# Designing a minibinder for YciE

The target is the ferritin-like metal-binding protein YciE from Bacteroidota.

Target sequence: MKTLEDLFKYQIKNLFSAETQLLIALQEMAKTINDKKLTKIIENHFDESKKQKSRLEVICREINISPSGKKCLAINGIIKEAEKFIKQAATNEVLDAGLIAIAQSIIHYEISRYGTAVRYAKELGLKEISEKLQETLDEEYNLNITLNKIAENKINRKALDTKK

Starting binder sequence: QLDEYYYEDRRRYRRRRKEYILKTMEQIEEIFLEDDDDDDEEDLEVLEDILEEFEEELEELDEEEDEDEELERLLRRRRRQ

Co-folded model of the target and the binder:
């Protein structure tokens, strides 16, 4: 890996692996979550992730690379931690709270990587590719806002229920 | 010229970002209001909090646009002197 273009291609392949793994993980999370609104939010994100993976396929064609490559280790690690957490959670409330936290770790990884990929594409003069990557980045920003608020409200609700 | 390209790019980004925010707000409303269990006051409070946060981001984008327009006008004035 010697150039910014090589690094960009590496990042695109890494993101494709991440999205591929996330589709499986999001389906399992949707089956596991107990809060109905959170379940629908995660199901909606699964549909977005399918589009995000498709955008990466189009990008791979445009820059003449295969999307296949080594597995994204970062996302694999987060998913493995999620699997262990699910086995340890004793209550539905703890399970849902922990799954939000795991989802937010995933989102921040994606925001970091897509943000960097957008900058690389801009520097390489790849305007249309940069705009496709920005679409995904905006979707992740919106999900982060949504999850922050549902997490805060659950904490606030518990505080309001504490009398005296 | 470079200033025009810079500010034009920022306007395009903000326009696109606003579109995504508005689309997400509609989707979230559908998720929270679709359910027959809409008597849950806590879910309505969550919906309101989510929408308020997105409205704040929309306001920030408008403020940024106003600031950019002011700076762009000042730069045009200096170039003419």
């Amino acid at each position: 890996m010697k150039t910014l273009e090589d690094l960009f291609k590496y990042q695109i392949k890494n993101l494709f692996s991440a999205e591929t793994q996330l589709l499986i993980a999001l389906q399992e999370m949707a089956k596991t979550i107990n809060d109905k609104k959170l379940t629908k939010i995660i199901e909606n994100h699964f549909d977005e992730s399918k589009k995000q993976k498709s955008r990466l396929e189009v990008i791979c064609r445009e820059i003449n690379i295969s999307p296949s490559g080594k597995k994204c280790l970062a996302i694999n690690g987060i998913i493995k931690e999620a699997e262990k957490f699910i086995k340890q959670a004793a209550t539905n409330e703890v399970l849902d709270a922990g799954l939000i936290a795991i989802a937010q770790s995933i989102i921040h990884y994606e925001i970091s990587r897509y943000g960097t990929a957008v900058r690389y594409a801009k520097e390489l003069g790849l305007k249309e590719i940069s705009e496709k990557l920005q679409e995904t980045l905006d979707e992740e920003y919106n999900l982060n806002i949504t999850l922050n608020k549902i997490a805060e409200n659950k904490i606030n609700r518990k505080a309001l229920d504490t009398k005296k | 010229q470079l200033d025009e390209y810079y500010y034009e790019d920022r306007r395009r980004y903000r326009r696109r970002r606003k579109e995504y925010i508005l689309k997400t707000m509609e989707q979230i409303e559908e998720i929270f209001l679709e359910d027959d269990d809409d008597d849950d006051e806590e879910d309505l409070e969550v919906l309101e909090d989510i929408l308020e946060e997105f409205e704040e981001e929309l306001e920030e984008l408008d403020e940024e646009e106003d600031e950019d327009e002011e700076l762009e006008r000042l730069l045009r004035r200096r170039r003419r002197q």

All structures and binding effects described here come from computer prediction, not from experiments.

## The second helix and its surroundings

The first design changes V to S at position 46, where the binder's second helix rests against target I150 and N153. Predicted affinity is essentially unchanged, and the starting sequence remains the baseline. S46 only grazes target K149, I150, N153 and K154. New contacts elsewhere, including a salt bridge from binder E34 to target K40, may offset the lost packing.

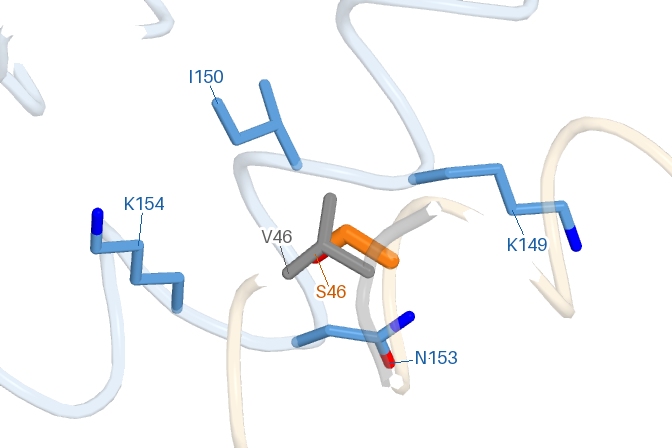
V to S at position 46 near target K149, I150, N153 and K154, with the old side chain gray, the new one orange and target residues blue. In every panel, a dashed line is a polar contact in that particular model; the discussion ignores those that don't recur across predictions.

The next design pairs F to L at position 32 with E to K at position 42. F32, in the first helix, lies against target K37 and hydrogen-bonds to it through the backbone; E42, in the second, forms a salt bridge with target R157. The pair is predicted to be very harmful and is dropped. No reliable binding arrangement emerges, so new contacts cannot be read. Reversing a charge beside R157 could cause repulsion, but losing the aromatic ring may also matter.

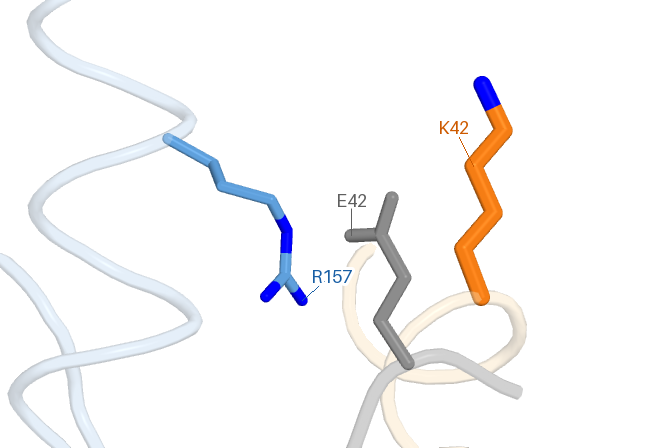
E to K at position 42, with target R157.

E to D at position 53 shortens a second-helix side chain that touches target I145 and K149 and forms a salt bridge with the latter. This design scores below the baseline in predicted binding. D53 keeps both interactions with K149 but no longer reaches I145, suggesting that length matters here.

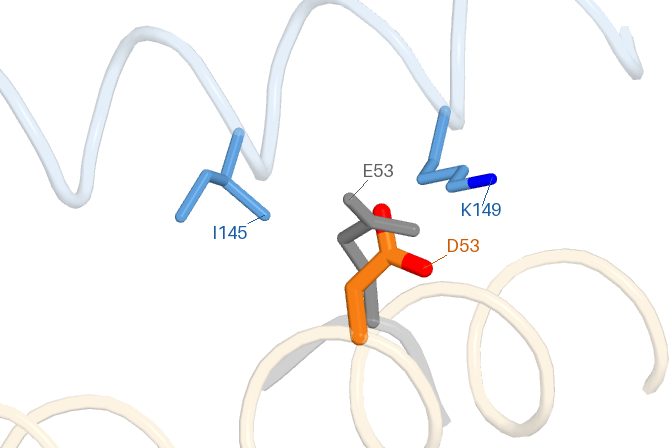
E to D at position 53, with target I145 and K149.

E to Q at position 53 replaces the same glutamate, with its I145 contact and K149 salt bridge, by a neutral amide. Predicted affinity increases, and this becomes the baseline. Q53 still lies against both target residues, and binder E57 now meets I145 too, although binder R17 loses a hydrogen bond to the backbone of target D138. The salt bridge appears dispensable, and an uncharged group may sit more comfortably beside hydrophobic I145.

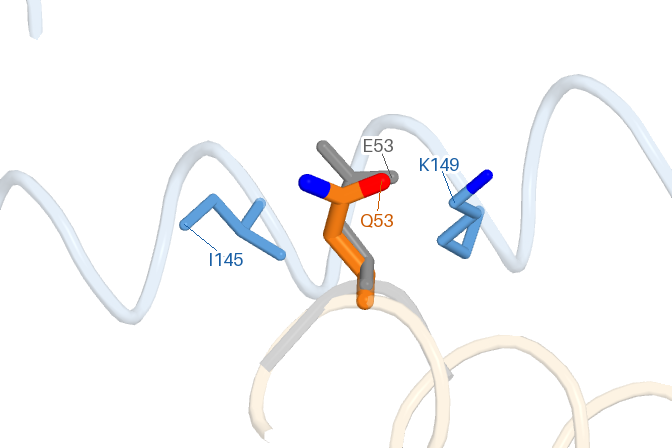
E to Q at position 53, with target I145 and K149.

Another design combines I to L at position 21 with Q to R at position 53. I21, in the first helix, only brushes target N142, while Q53 touches target I145 and K149. Predicted affinity decreases, so neither mutation is kept. L21 remains marginal and R53 retains both contacts; binder D49 gains contact with K149, while binder E57 loses I145. A positive charge beside K149 is a plausible cost, though the two mutations are not separated.

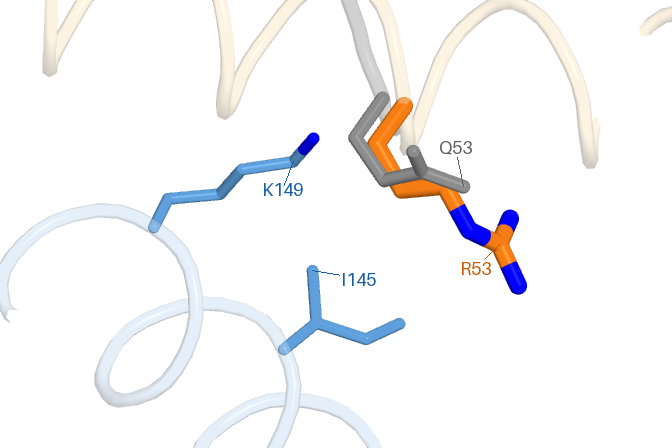
Q to R at position 53, with target I145 and K149.

## The first helix and its neighbors

Q to T at position 27 alters a first-helix residue in slight contact with target N44 and E48. The mutation is predicted to be harmless but brings no gain, and the baseline stands. T27 just reaches N44, so this position probably contributes little with either side chain.

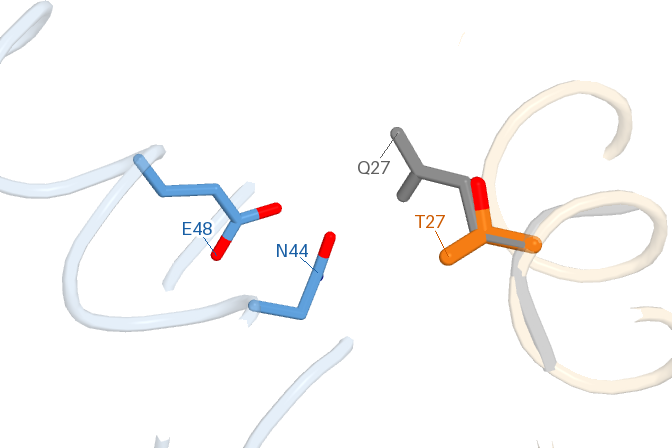
Q to T at position 27, with target N44 and E48.

Earlier in that helix, R to K at position 12 accompanies R to I at position 16. Both arginines form salt bridges with target E131; R16 also rests against it, and R12 sits near the like charge of target K127. Predicted affinity decreases sharply, and the pair is discarded. K12 keeps its bridge, but I16 finds no stable partner, and binder E42, V46 and E57 lose contacts far away. Removing a positive charge from this acidic patch is the likelier cause, although it is not tested alone.

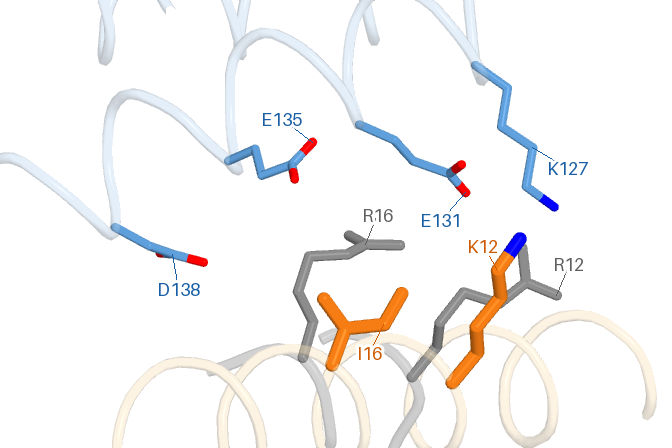
R to K at position 12 and R to I at position 16, with target K127, E131, E135 and D138.

The following design makes I to V at position 50 and F to L at position 54, both in the second helix. I50 contacts target K149, and F54 covers target N142 and I145. In predicted binding it scores far below the baseline. V50 still meets K149, but L54 hardly reaches its partners, and binder E57 loses I145. New salt bridges from the binder's loop apparently cannot make up for the thinner packing, which may reflect either smaller side chain or both.

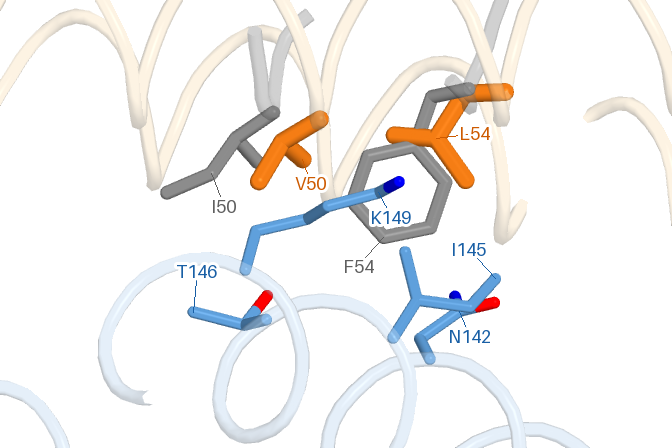
I to V at position 50 and F to L at position 54, with target N142, I145, T146 and K149.

I to L at position 28 comes with D to Y at position 36. I28, in the first helix, touches target T146, and D36, in the loop, pairs with target K37. The design scores level with the baseline in predicted binding and is not adopted. L28 preserves its contact, whereas Y36 has no lasting one, suggesting that this particular salt bridge is expendable.

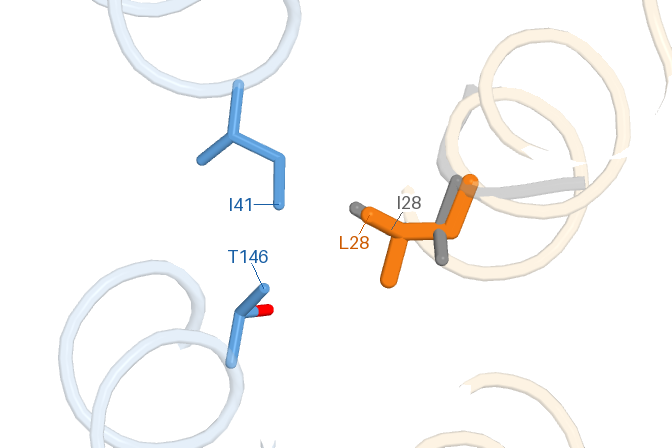
I to L at position 28, with target I41 and T146.

R to K at position 16 revisits the arginine that lies along target E131 and forms a salt bridge with it. Predicted affinity holds steady, leaving the baseline in place. K16 loses the packing but keeps the bridge, and binder Y13 gains a hydrogen bond to target D138. Together with the isoleucine design, this suggests that positive charge matters more here than arginine's shape.

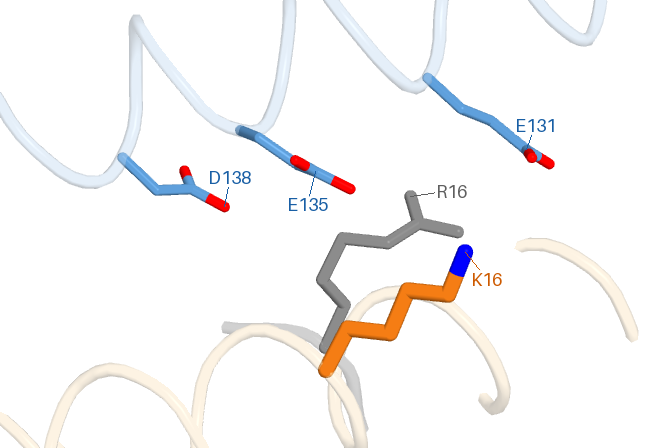
R to K at position 16, with target E131, E135 and D138.

## The loop and the flanking helices

E to W at position 34 changes a loop residue that lightly contacts target K37 and K40. The mutation is predicted to be harmful and is set aside. W34 makes no consistent contact, binder I31 loses its backbone hydrogen bond to K37, and binder Y20 loses a hydrogen bond to target E135. A bulky neutral ring probably suits these lysines less than an acid does.

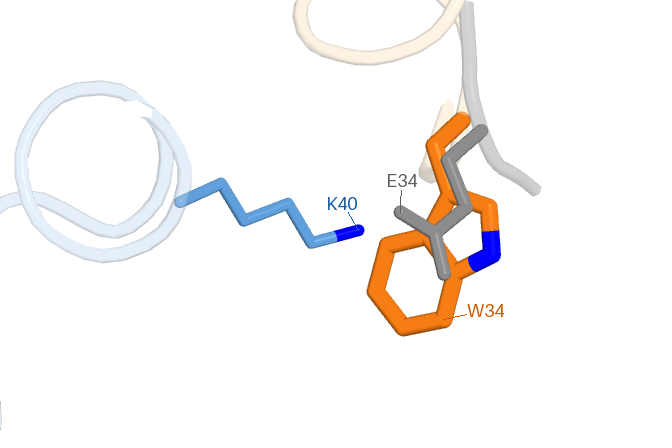
E to W at position 34, with target K40.

One mutation on each helix follows: Y to F at position 13 and D to E at position 49. Y13 rests on target Q134, and D49 hydrogen-bonds to target N153. The design scores above the baseline in predicted binding, and both mutations carry forward. F13 keeps the Q134 contact without a hydroxyl, while the longer E49 lies against N153 instead of hydrogen-bonding. Binder D37 gains salt bridges to target K37 and K40, and binder I28 loses target T146. The loop's added charge pairing may help, but neither mutation can be credited individually.

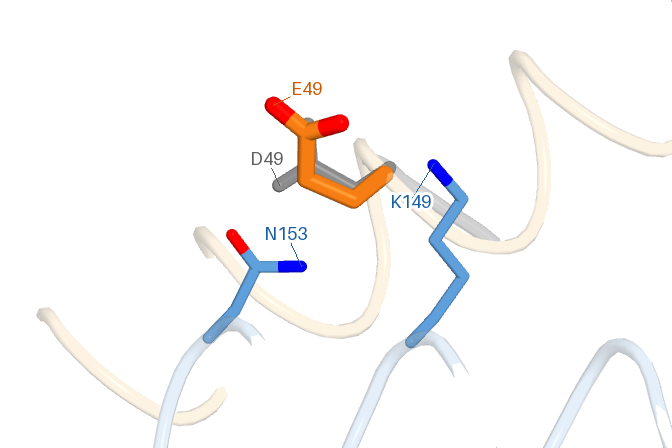
D to E at position 49, with target K149 and N153.

I to V at position 50 is then paired with E to R at position 57. These second-helix residues touch target K149 and I145, respectively. Predicted affinity decreases, and the baseline is retained. Both contacts survive, and R57 adds a salt bridge to target D138 and a hydrogen bond to target N142. However, binder R17 loses its bond to N142, and binder Y20 lets go of target E135. R57 may be competing with the first helix, though V50 could also be responsible.

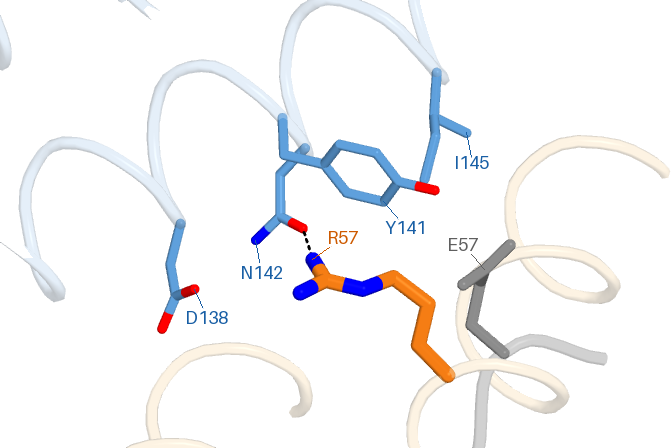
E to R at position 57, with target D138, Y141, N142 and I145.

E to D at position 42 shortens the acid that now touches target K154 and pairs with target K158. The predicted effect is neutral, and E42 stays. D42 keeps only the K154 contact, while binder D40 takes over the K158 bridge and binder D37 loses its bridges. Neighboring acids seem able to cover for one another.

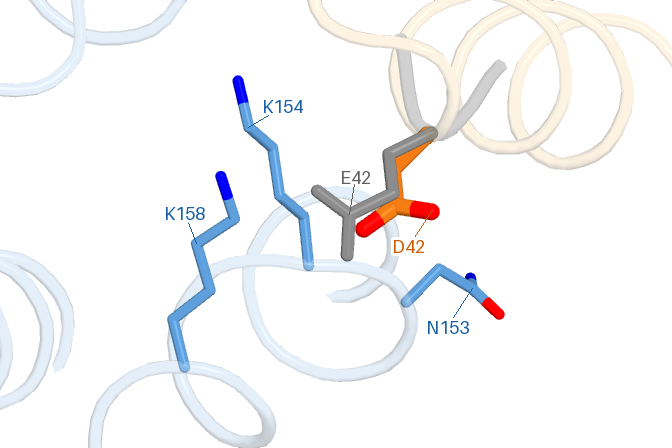
E to D at position 42, with target N153, K154 and K158.

D to Q at position 38 removes a loop charge with no regular target partner. Predicted affinity stays about the same, so the baseline is unchanged. Q38 is equally unengaged, which probably explains the tolerance; binder D37 loses its bridge to target K40, while binder I28 regains target T146.

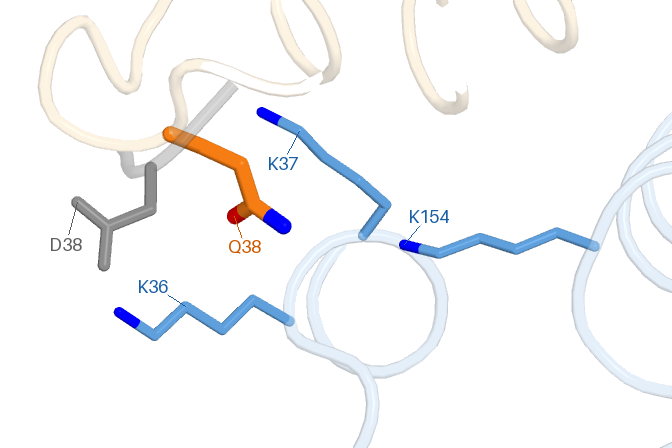
D to Q at position 38, with target K36, K37 and K154.

## The whole interface

The best design carries Y to F at position 13, D to E at position 49 and E to Q at position 53. It scores above the start in predicted binding, with a confidently modelled interface.

Final binder sequence: QLDEYYYEDRRRFRRRRKEYILKTMEQIEEIFLEDDDDDDEEDLEVLEEILEQFEEELEELDEEEDEDEELERLLRRRRRQ

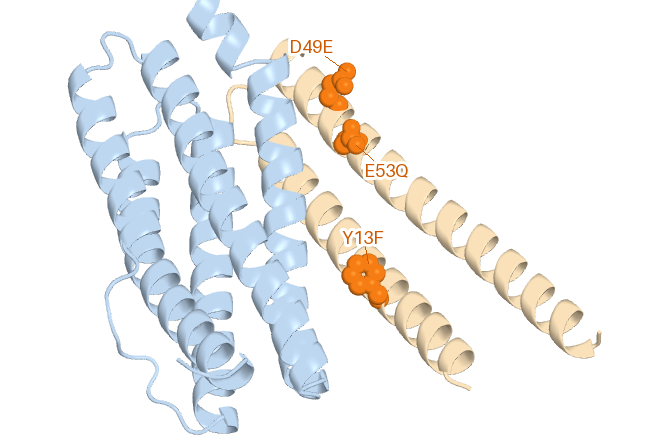
The final complex, with the target pale blue, the binder pale orange and side chains that differ from the start as orange spheres.

The predictions favor positive side chains at binder positions 12 and 16, facing target E131, and acids in the loop and at position 42, facing target K37, K40, K154 and K158. Binder R17, Y20 and T24 hydrogen-bond to target N142, and I31 and F32 cover target K37 and I41, though none of these is varied alone.

Along target N142, I145 and K149, the predictions favor full-sized side chains: I50, F54 and a neutral Q53 long enough to reach I145. F13 and E49 are favored as a pair, while positions 27, 38 and 46 tolerate the polar replacements tried. D53 and W34 are best avoided. Judging from combined mutations, so are removing the charge at position 16, shrinking positions 50 and 54 together, and placing positive residues at 42, 53 or 57.